# Minibinder design against an ATP-grasp domain-containing protein

The target was an ATP-grasp domain-containing protein from the Terrabacteria group.

Target sequence: MSYKNTFILISEDSPVESAVIPMSRKEKATIASIEYELIYNNPYKYTQDDVQFQTYVIKNEIESDQLDELREQFFSKPKACFRASPLVKKYGWGIHYNEEGKVSIYEMNSRPYHQFLHSDETTILKGMRSKRK

Starting binder: NPLIRRLRREERRILRFLRRMIRRVRRQAGGKDDPAARRLIEALQRLMIRVRIPFTEEVQEIQRQQQ

In silico complex, binder last:
Amino acid sequence: MSYKNTFILISEDSPVESAVIPMSRKEKATIASIEYELIYNNPYKYTQDDVQFQTYVIKNEIESDQLDELREQFFSKPKACFRASPLVKKYGWGIHYNEEGKVSIYEMNSRPYHQFLHSDETTILKGMRSKRK
Amino acid sequence: NPLIRRLRREERRILRFLRRMIRRVRRQAGGKDDPAARRLIEALQRLMIRVRIPFTEEVQEIQRQQQ
Repeated sequence: MSYKNTFILISEDSPVESAVIPMSRKEKATIASIEYELIYNNPYKYTQDDVQFQTYVIKNEIESDQLDELREQFFSKPKACFRASPLVKKYGWGIHYNEEGKVSIYEMNSRPYHQFLHSDETTILKGMRSKRK
Repeated sequence: NPLIRRLRREERRILRFLRRMIRRVRRQAGGKDDPAARRLIEALQRLMIRVRIPFTEEVQEIQRQQQ
């Protein structure tokens, strides 16, 4: 279950004025840093589900020999869509789904970001607000 | 599966090496917030993520081929 031909804008309460590359201040990688590395370096290679599952595996340092079963388990419960991603909420990266539901990210204030925002052929959604902080 | 076990051993070896390098950089900085050391640690952390991605994909591919 994923969006197609959709661009998720940065959240209205985003704290940044330009895109920031997510970095961990601790030893463990953060969700944002993993999503960034997956998507930025692999435009339109992965679906939302692919990114979410690989992020889960990498974040939790999972070394299972049965990733197919783990994937079924992981998606047995609902997952938030990328409107909830820290990339749109905190780091200034819009997320685009192509016609196959595969994703790429684009910096706020960039030319491609503005082109998607003003496209009549692209569904526009806003990132979720960070209500509690 | 012996092929997946081999991949996991290789992955562990590479990640262990990168973790050791991060600890060495921190020790050489003496616990201080040195900008050059911080940039190097950040690059190594990004590399650890970039290492995990293809190993995870390869394990998934092997499992698909066994169906």

All structures and outcomes were predicted by computer, and none was confirmed by experiment.

## 1. I4H, R50P and V59I

Modelling I4H, R50P and V59I together suggested far poorer binding, so the starting sequence remained the working design. Binder Val59 had rested against target Leu67, while binder Ile4 and Arg50 only grazed the target. The variant could not be placed reliably. Proline may have disrupted the second helix, which carried most of the interface, but it was not tested alone.

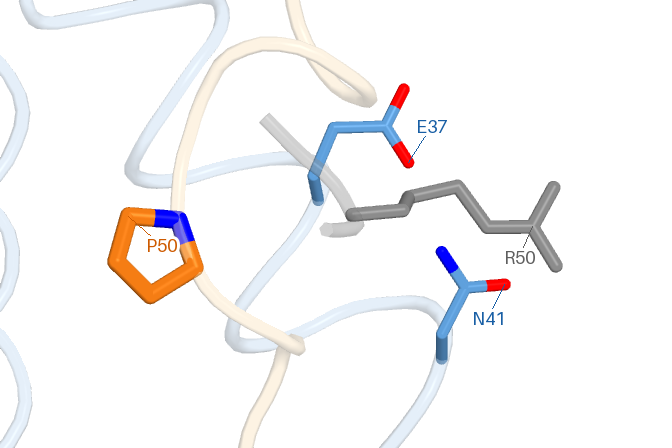
R50P overlaid on the earlier pose, with the old side chain gray, the new one orange, and target Glu37 and Asn41 blue. Each close-up shows one of several predicted models, with close polar atoms joined by dashes; only those that persist from model to model count as bonds in the text.

## 2. I4E, I49F, R52N and E57M

Introduced into the working design, I4E, I49F, R52N and E57M produced a large predicted loss in binding and were dropped. Binder Ile49 had nestled among target Ala29, Ser33, Ile34 and Glu37, binder Arg52 had touched target Ile58, and binder Glu57 had made polar bonds to target Lys45 and Tyr46. No dependable pose emerged, so crowding by phenylalanine and loss of the glutamate's charge remained only possible causes.

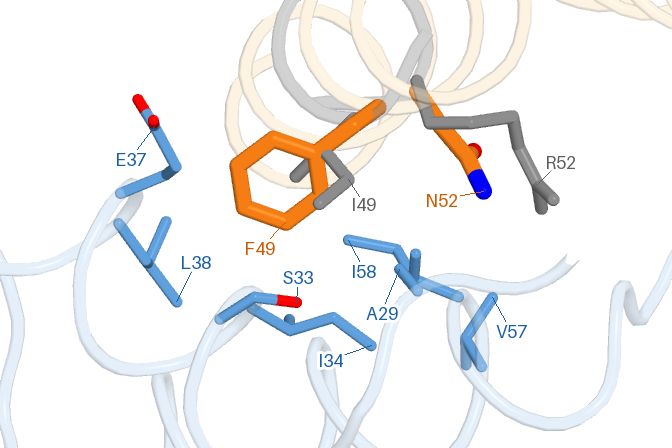
I49F and R52N with target residues including Ala29, Ser33, Ile34, Glu37 and Ile58.

## 3. T56L

The predicted effect of T56L on binding was positive, and it entered the working design. In the binder's second helix, Thr56 had lain against target Gln54 and Val57. Leucine kept both contacts and also reached target Ile58, while contacts at binder Gln60 and Gln63 rearranged. The larger, nonpolar side chain probably covered this hydrophobic patch better, and leucine also suits a helix better than threonine.

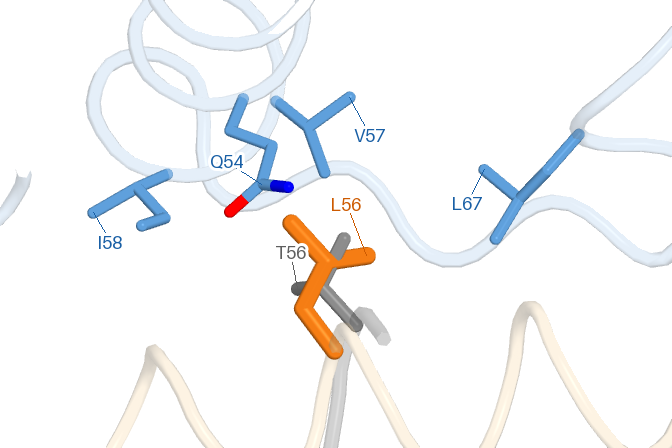
T56L with target Gln54, Val57, Ile58 and Leu67.

## 4. R8Y, K32R and Q63E

In the presence of R8Y, K32R and Q63E, predicted binding appeared enhanced, and all three were kept. In the binder's first helix, Tyr8 preserved arginine's contact with target Glu63 and its hydrogen bond to the backbone of target Ser64, while fitting more closely against that serine. In the second helix, binder Gln63 had bonded to the target backbone at Ser64, Asp65 and Leu67; glutamate bonded at Gln66, Leu67 and Asp68, despite the aspartate's like charge. Either change could have helped, whereas binder loop position 32 made no lasting contact.

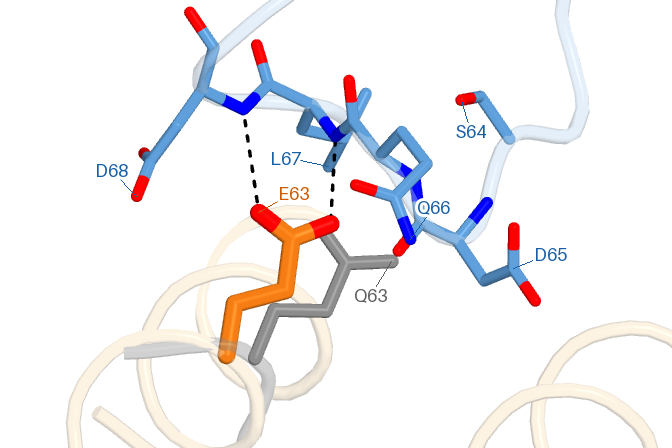
Q63E beside the target stretch from Ser64 to Asp68.

## 5. I49R, I53V and E63L

I49R, I53V and E63L were evaluated together for binding, and the prediction was strongly unfavorable, so none was kept. The variant had no trustworthy pose. Arginine brought bulk and charge to the site of binder Ile49, valine shortened the side chain touching target Leu38, and leucine could not replace the hydrogen bonds of binder Glu63. Any of these might have contributed.

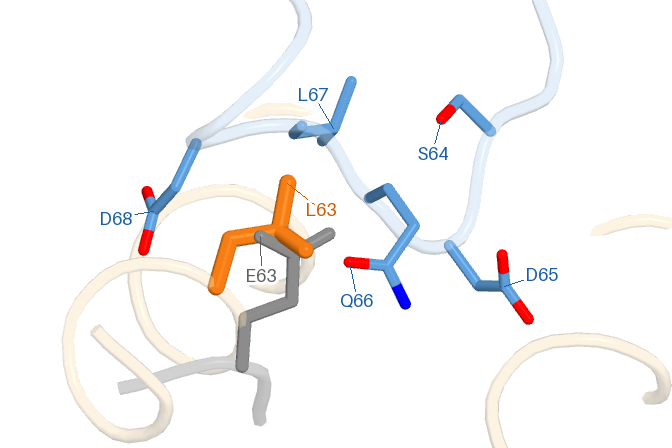
E63L overlaid on the earlier pose, beside target Ser64 to Asp68.

## 6. Y8R, R23H and R50A

Modelling Y8R, R23H and R50A suggested poorer binding, and the set was discarded. Restoring binder Arg8 kept the hydrogen bond to target Ser64 but gave up the ring's closer fit. Binder His23 lost arginine's salt bridge to target Glu27, and binder Ala50 scarcely reached target Glu37, which arginine had contacted. All three thinned the interface, so the cost may have been shared.

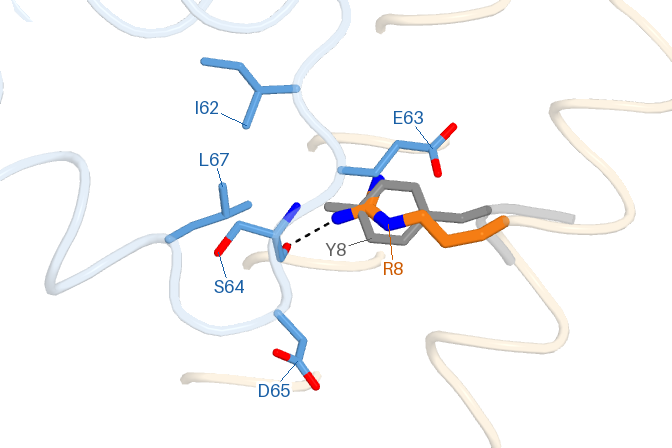
Y8R with target Ile62, Glu63, Ser64, Asp65 and Leu67.

## 7. L3T, E11K, A43Q and Q45K

Added to the working design, L3T, E11K, A43Q and Q45K produced a predicted gain in binding and were carried forward. In the binder's first helix, Glu11 had sat near the similarly charged target Glu63, and lysine turned that pairing into a salt bridge. Binder Lys45 kept glutamine's hydrogen bond to the backbone of target Lys26, while binder positions 3 and 43 stayed off the interface. The charge reversal was the likeliest explanation, though no variant isolated it.

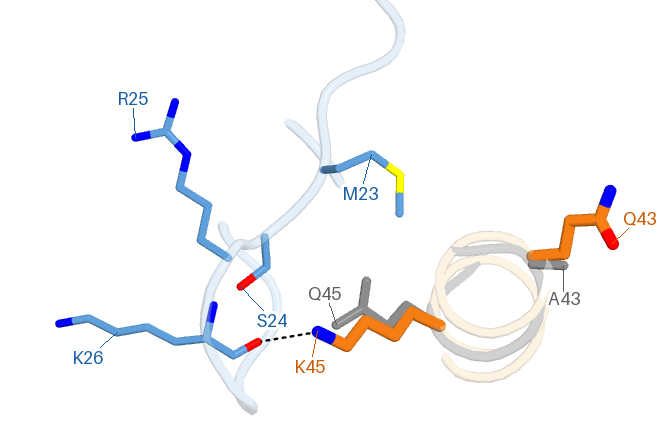
Q45K and A43Q with target Met23, Ser24, Arg25 and Lys26.

## 8. I49H, R50H and E57Q

The computed effect of I49H, R50H and E57Q on binding was negative, and the working design stood. Binder His49 gained a hydrogen bond to target Ser33 but lost touch with target Ala29. Binder His50 and Gln57 formed hydrogen bonds too, but gave up salt bridges to target Glu37 and Lys45, respectively. The new bonds apparently did not make up for the lost charge pairs and nonpolar contact.

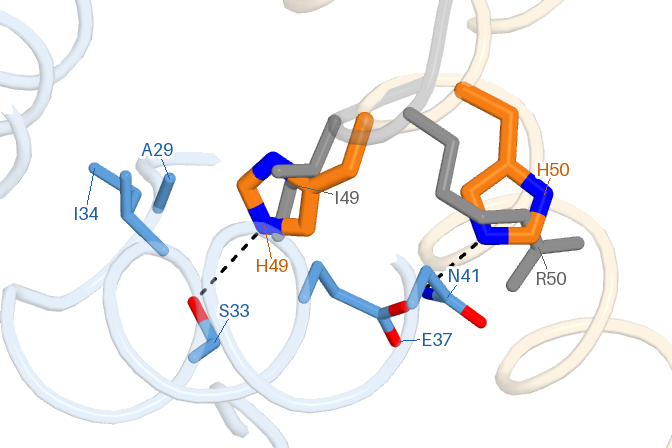
I49H and R50H with target Ala29, Ser33, Ile34, Glu37 and Asn41.

## 9. R19M, R52K, E57D and Q60M

With R19M, R52K, E57D and Q60M present, predicted binding appeared essentially unaffected, and none was adopted. Binder Asp57 retained the salt bridge to target Lys45 and the hydrogen bond to target Tyr46, suggesting that a shorter acid could serve. Binder Met60 drew closer to target Gln54 and Leu67, although binder Arg50 lost its salt bridge. Contacts at binder positions 19 and 52 were unchanged.

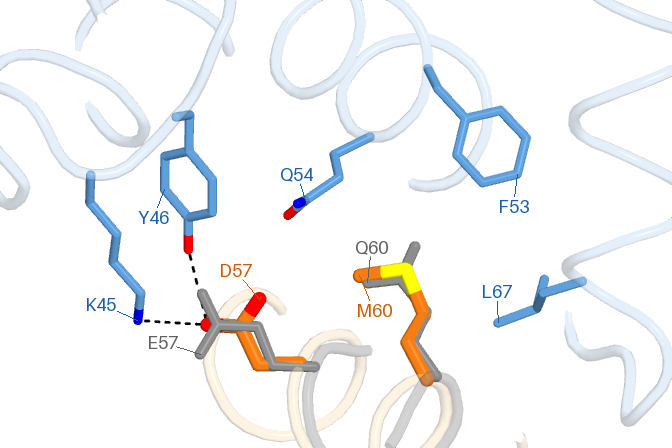
E57D and Q60M with target Lys45, Tyr46, Phe53, Gln54 and Leu67.

## 10. Q60M

Q60M was evaluated alone for its effect on binding, and the prediction was neutral, so glutamine stayed. Binder Gln60 had only brushed target Phe53, Gln54 and Leu67, whereas methionine settled against the latter two. The contacts did not explain why this closer fit brought no benefit.

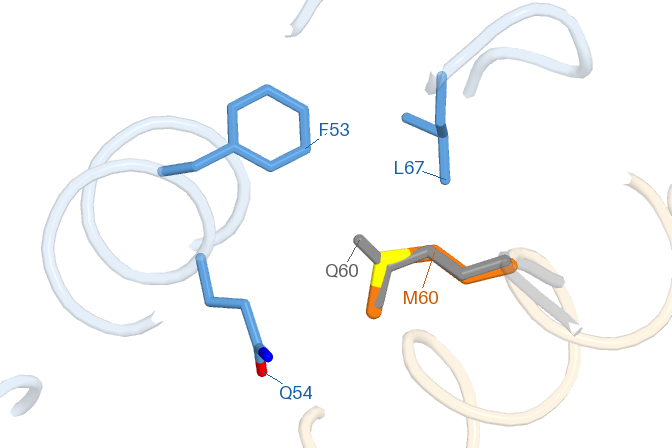
Q60M with target Phe53, Gln54 and Leu67.

## 11. R52K

Modelling R52K alone suggested roughly unchanged binding, and arginine was retained. Both side chains leaned from the binder's second helix onto target Ile58, probably through the hydrocarbon stem they have in common.

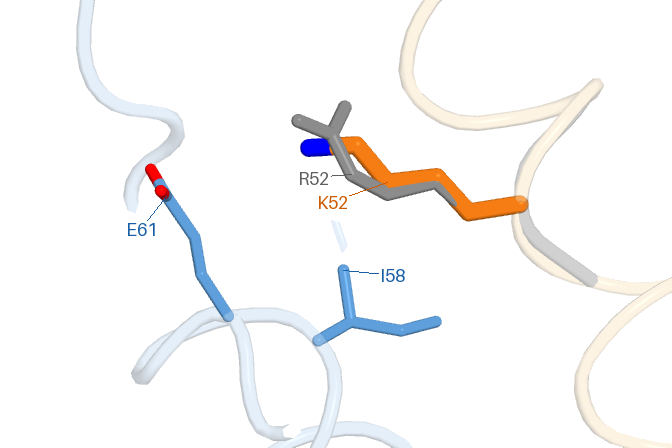
R52K with target Ile58 and Glu61.

## 12. I41V

Introduced into the working design, I41V produced no appreciable shift in predicted binding and was left out. Neither side chain at this second-helix position engaged the target consistently, which probably made the missing methyl group unimportant.

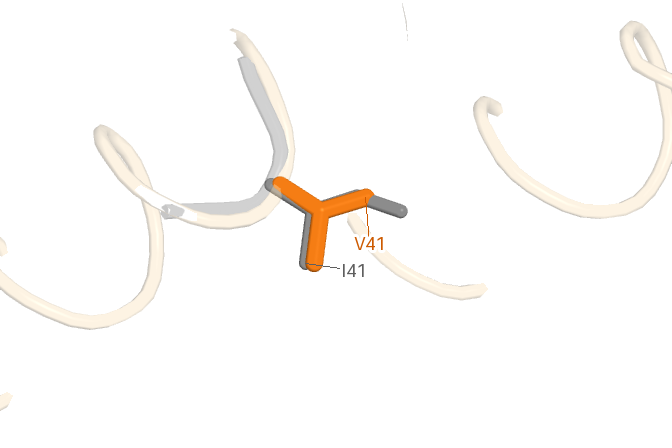
I41V, with no target residue close enough to be drawn.

## 13. R52K, F55Y and Q66E

The modelled effect of R52K, F55Y and Q66E on binding was neutral, and they were not kept. Binder Lys52 again preserved the contact with target Ile58. Binder positions 55 and 66, also in the second helix, had no regular target partner before or after.

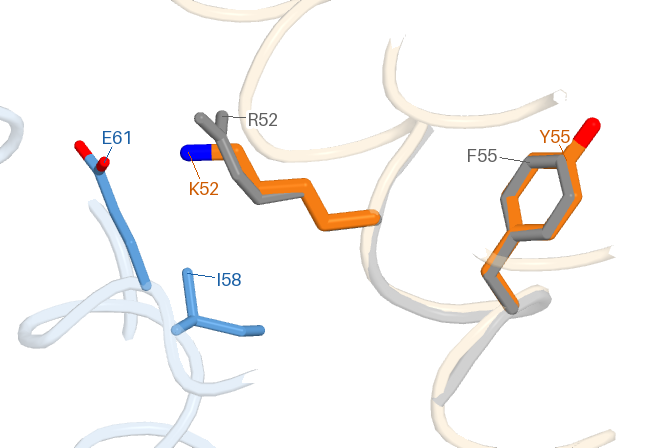
R52K and F55Y with target Ile58 and Glu61.

## 14. R24E

In the presence of R24E, computed binding appeared about the same, and arginine stayed. Unlike the charge reversal in step 7, this one fell at a first-helix position with no persistent target contact, which likely explained the lack of effect.

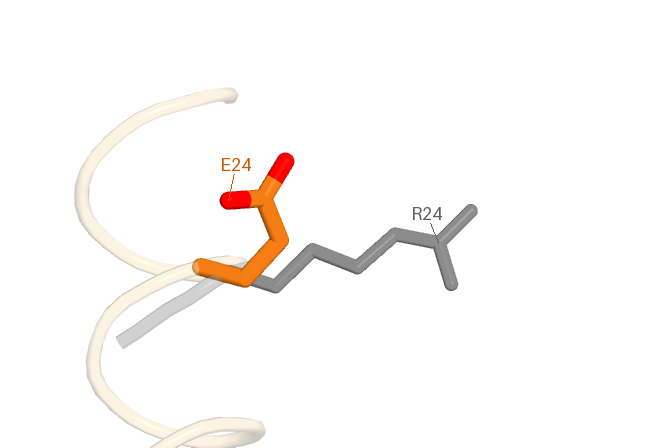
R24E, with no target residue near enough to show.

## 15. K45E, I49M, L56M and E63Q

K45E, I49M, L56M and E63Q were evaluated for binding, and the computed call was strongly unfavorable, so all were dropped. Binder Glu45 lost the hydrogen bond to the backbone of target Lys26 and brought negative charge near target Glu27. Binder Met49 traded target Ser33 for Ile58, and binder Met56 traded target Leu67 for Ile58. Binder Gln63 still bonded to the target backbone, while binder Arg46 fitted less closely against target Ile21 and Glu37. A loosened hold on the target's Lys26 loop was plausible, but no single change could be blamed.

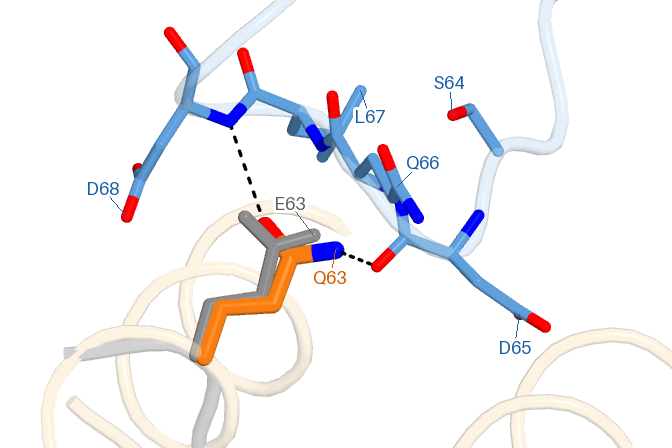
E63Q beside target Ser64 to Asp68.

## 16. R13A, R52K and Q65A

Modelling R13A, R52K and Q65A suggested little difference in binding, and the working design was retained. Binder Lys52 met target Ile58 as arginine had. Binder Arg13 and Gln65, one in each helix, had no stable target contacts for alanine to remove.

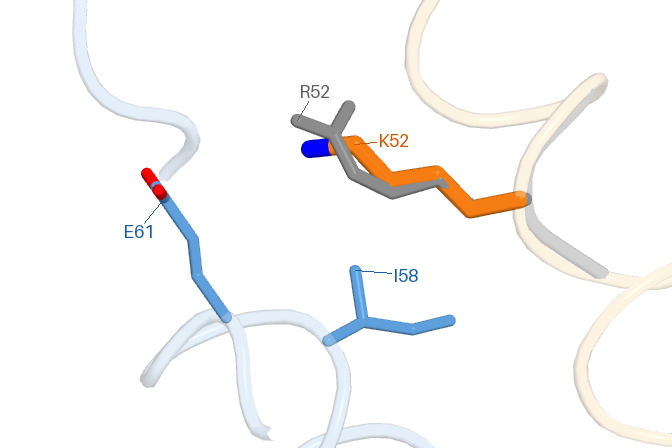
R52K beside target Ile58 and Glu61.

## What the predictions favored

The best design came from step 7 and was predicted to bind far better than the start, with a confidently modelled interface. It carried L3T, R8Y, E11K, K32R, A43Q, Q45K, T56L and Q63E.

Final binder: NPTIRRLYREKRRILRFLRRMIRRVRRQAGGRDDPAARRLIEQLKRLMIRVRIPFLEEVQEIERQQQ

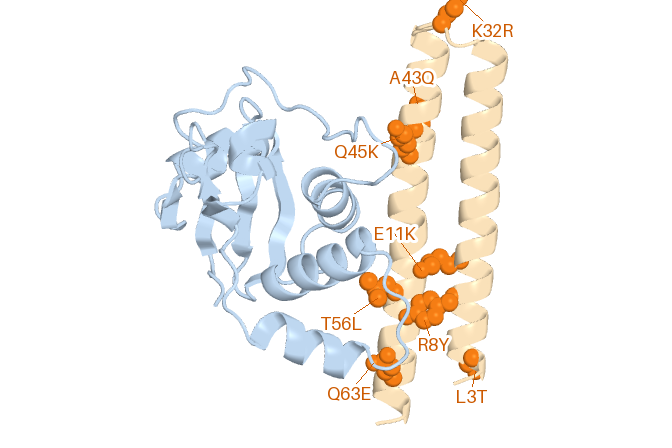
The final complex, with the target pale blue, the binder pale orange and side chains that differ from the start as orange spheres.

The predictions favored a nonpolar face on the binder's second helix: Ile49 against target Ala29 and Ile34, Ile53 against target Leu38, Leu56 against target Gln54 and Val57, and Val59 against target Leu67. Only T56L was isolated as an improvement.

Around that face, they favored complementary charges. Binder Lys11 and Arg12 paired with target Glu63, binder Arg46 and Arg50 with target Glu37, and an acid at binder position 57 with target Lys45. Binder Tyr8, Lys45 and Glu63 supplied hydrogen bonds to the target backbone.

The warnings came from combined changes and were therefore less certain. In the binder, the predictions argued against replacing Ile49 or Arg50, putting proline in the second helix, neutralizing position 57, making position 45 acidic or making position 63 nonpolar.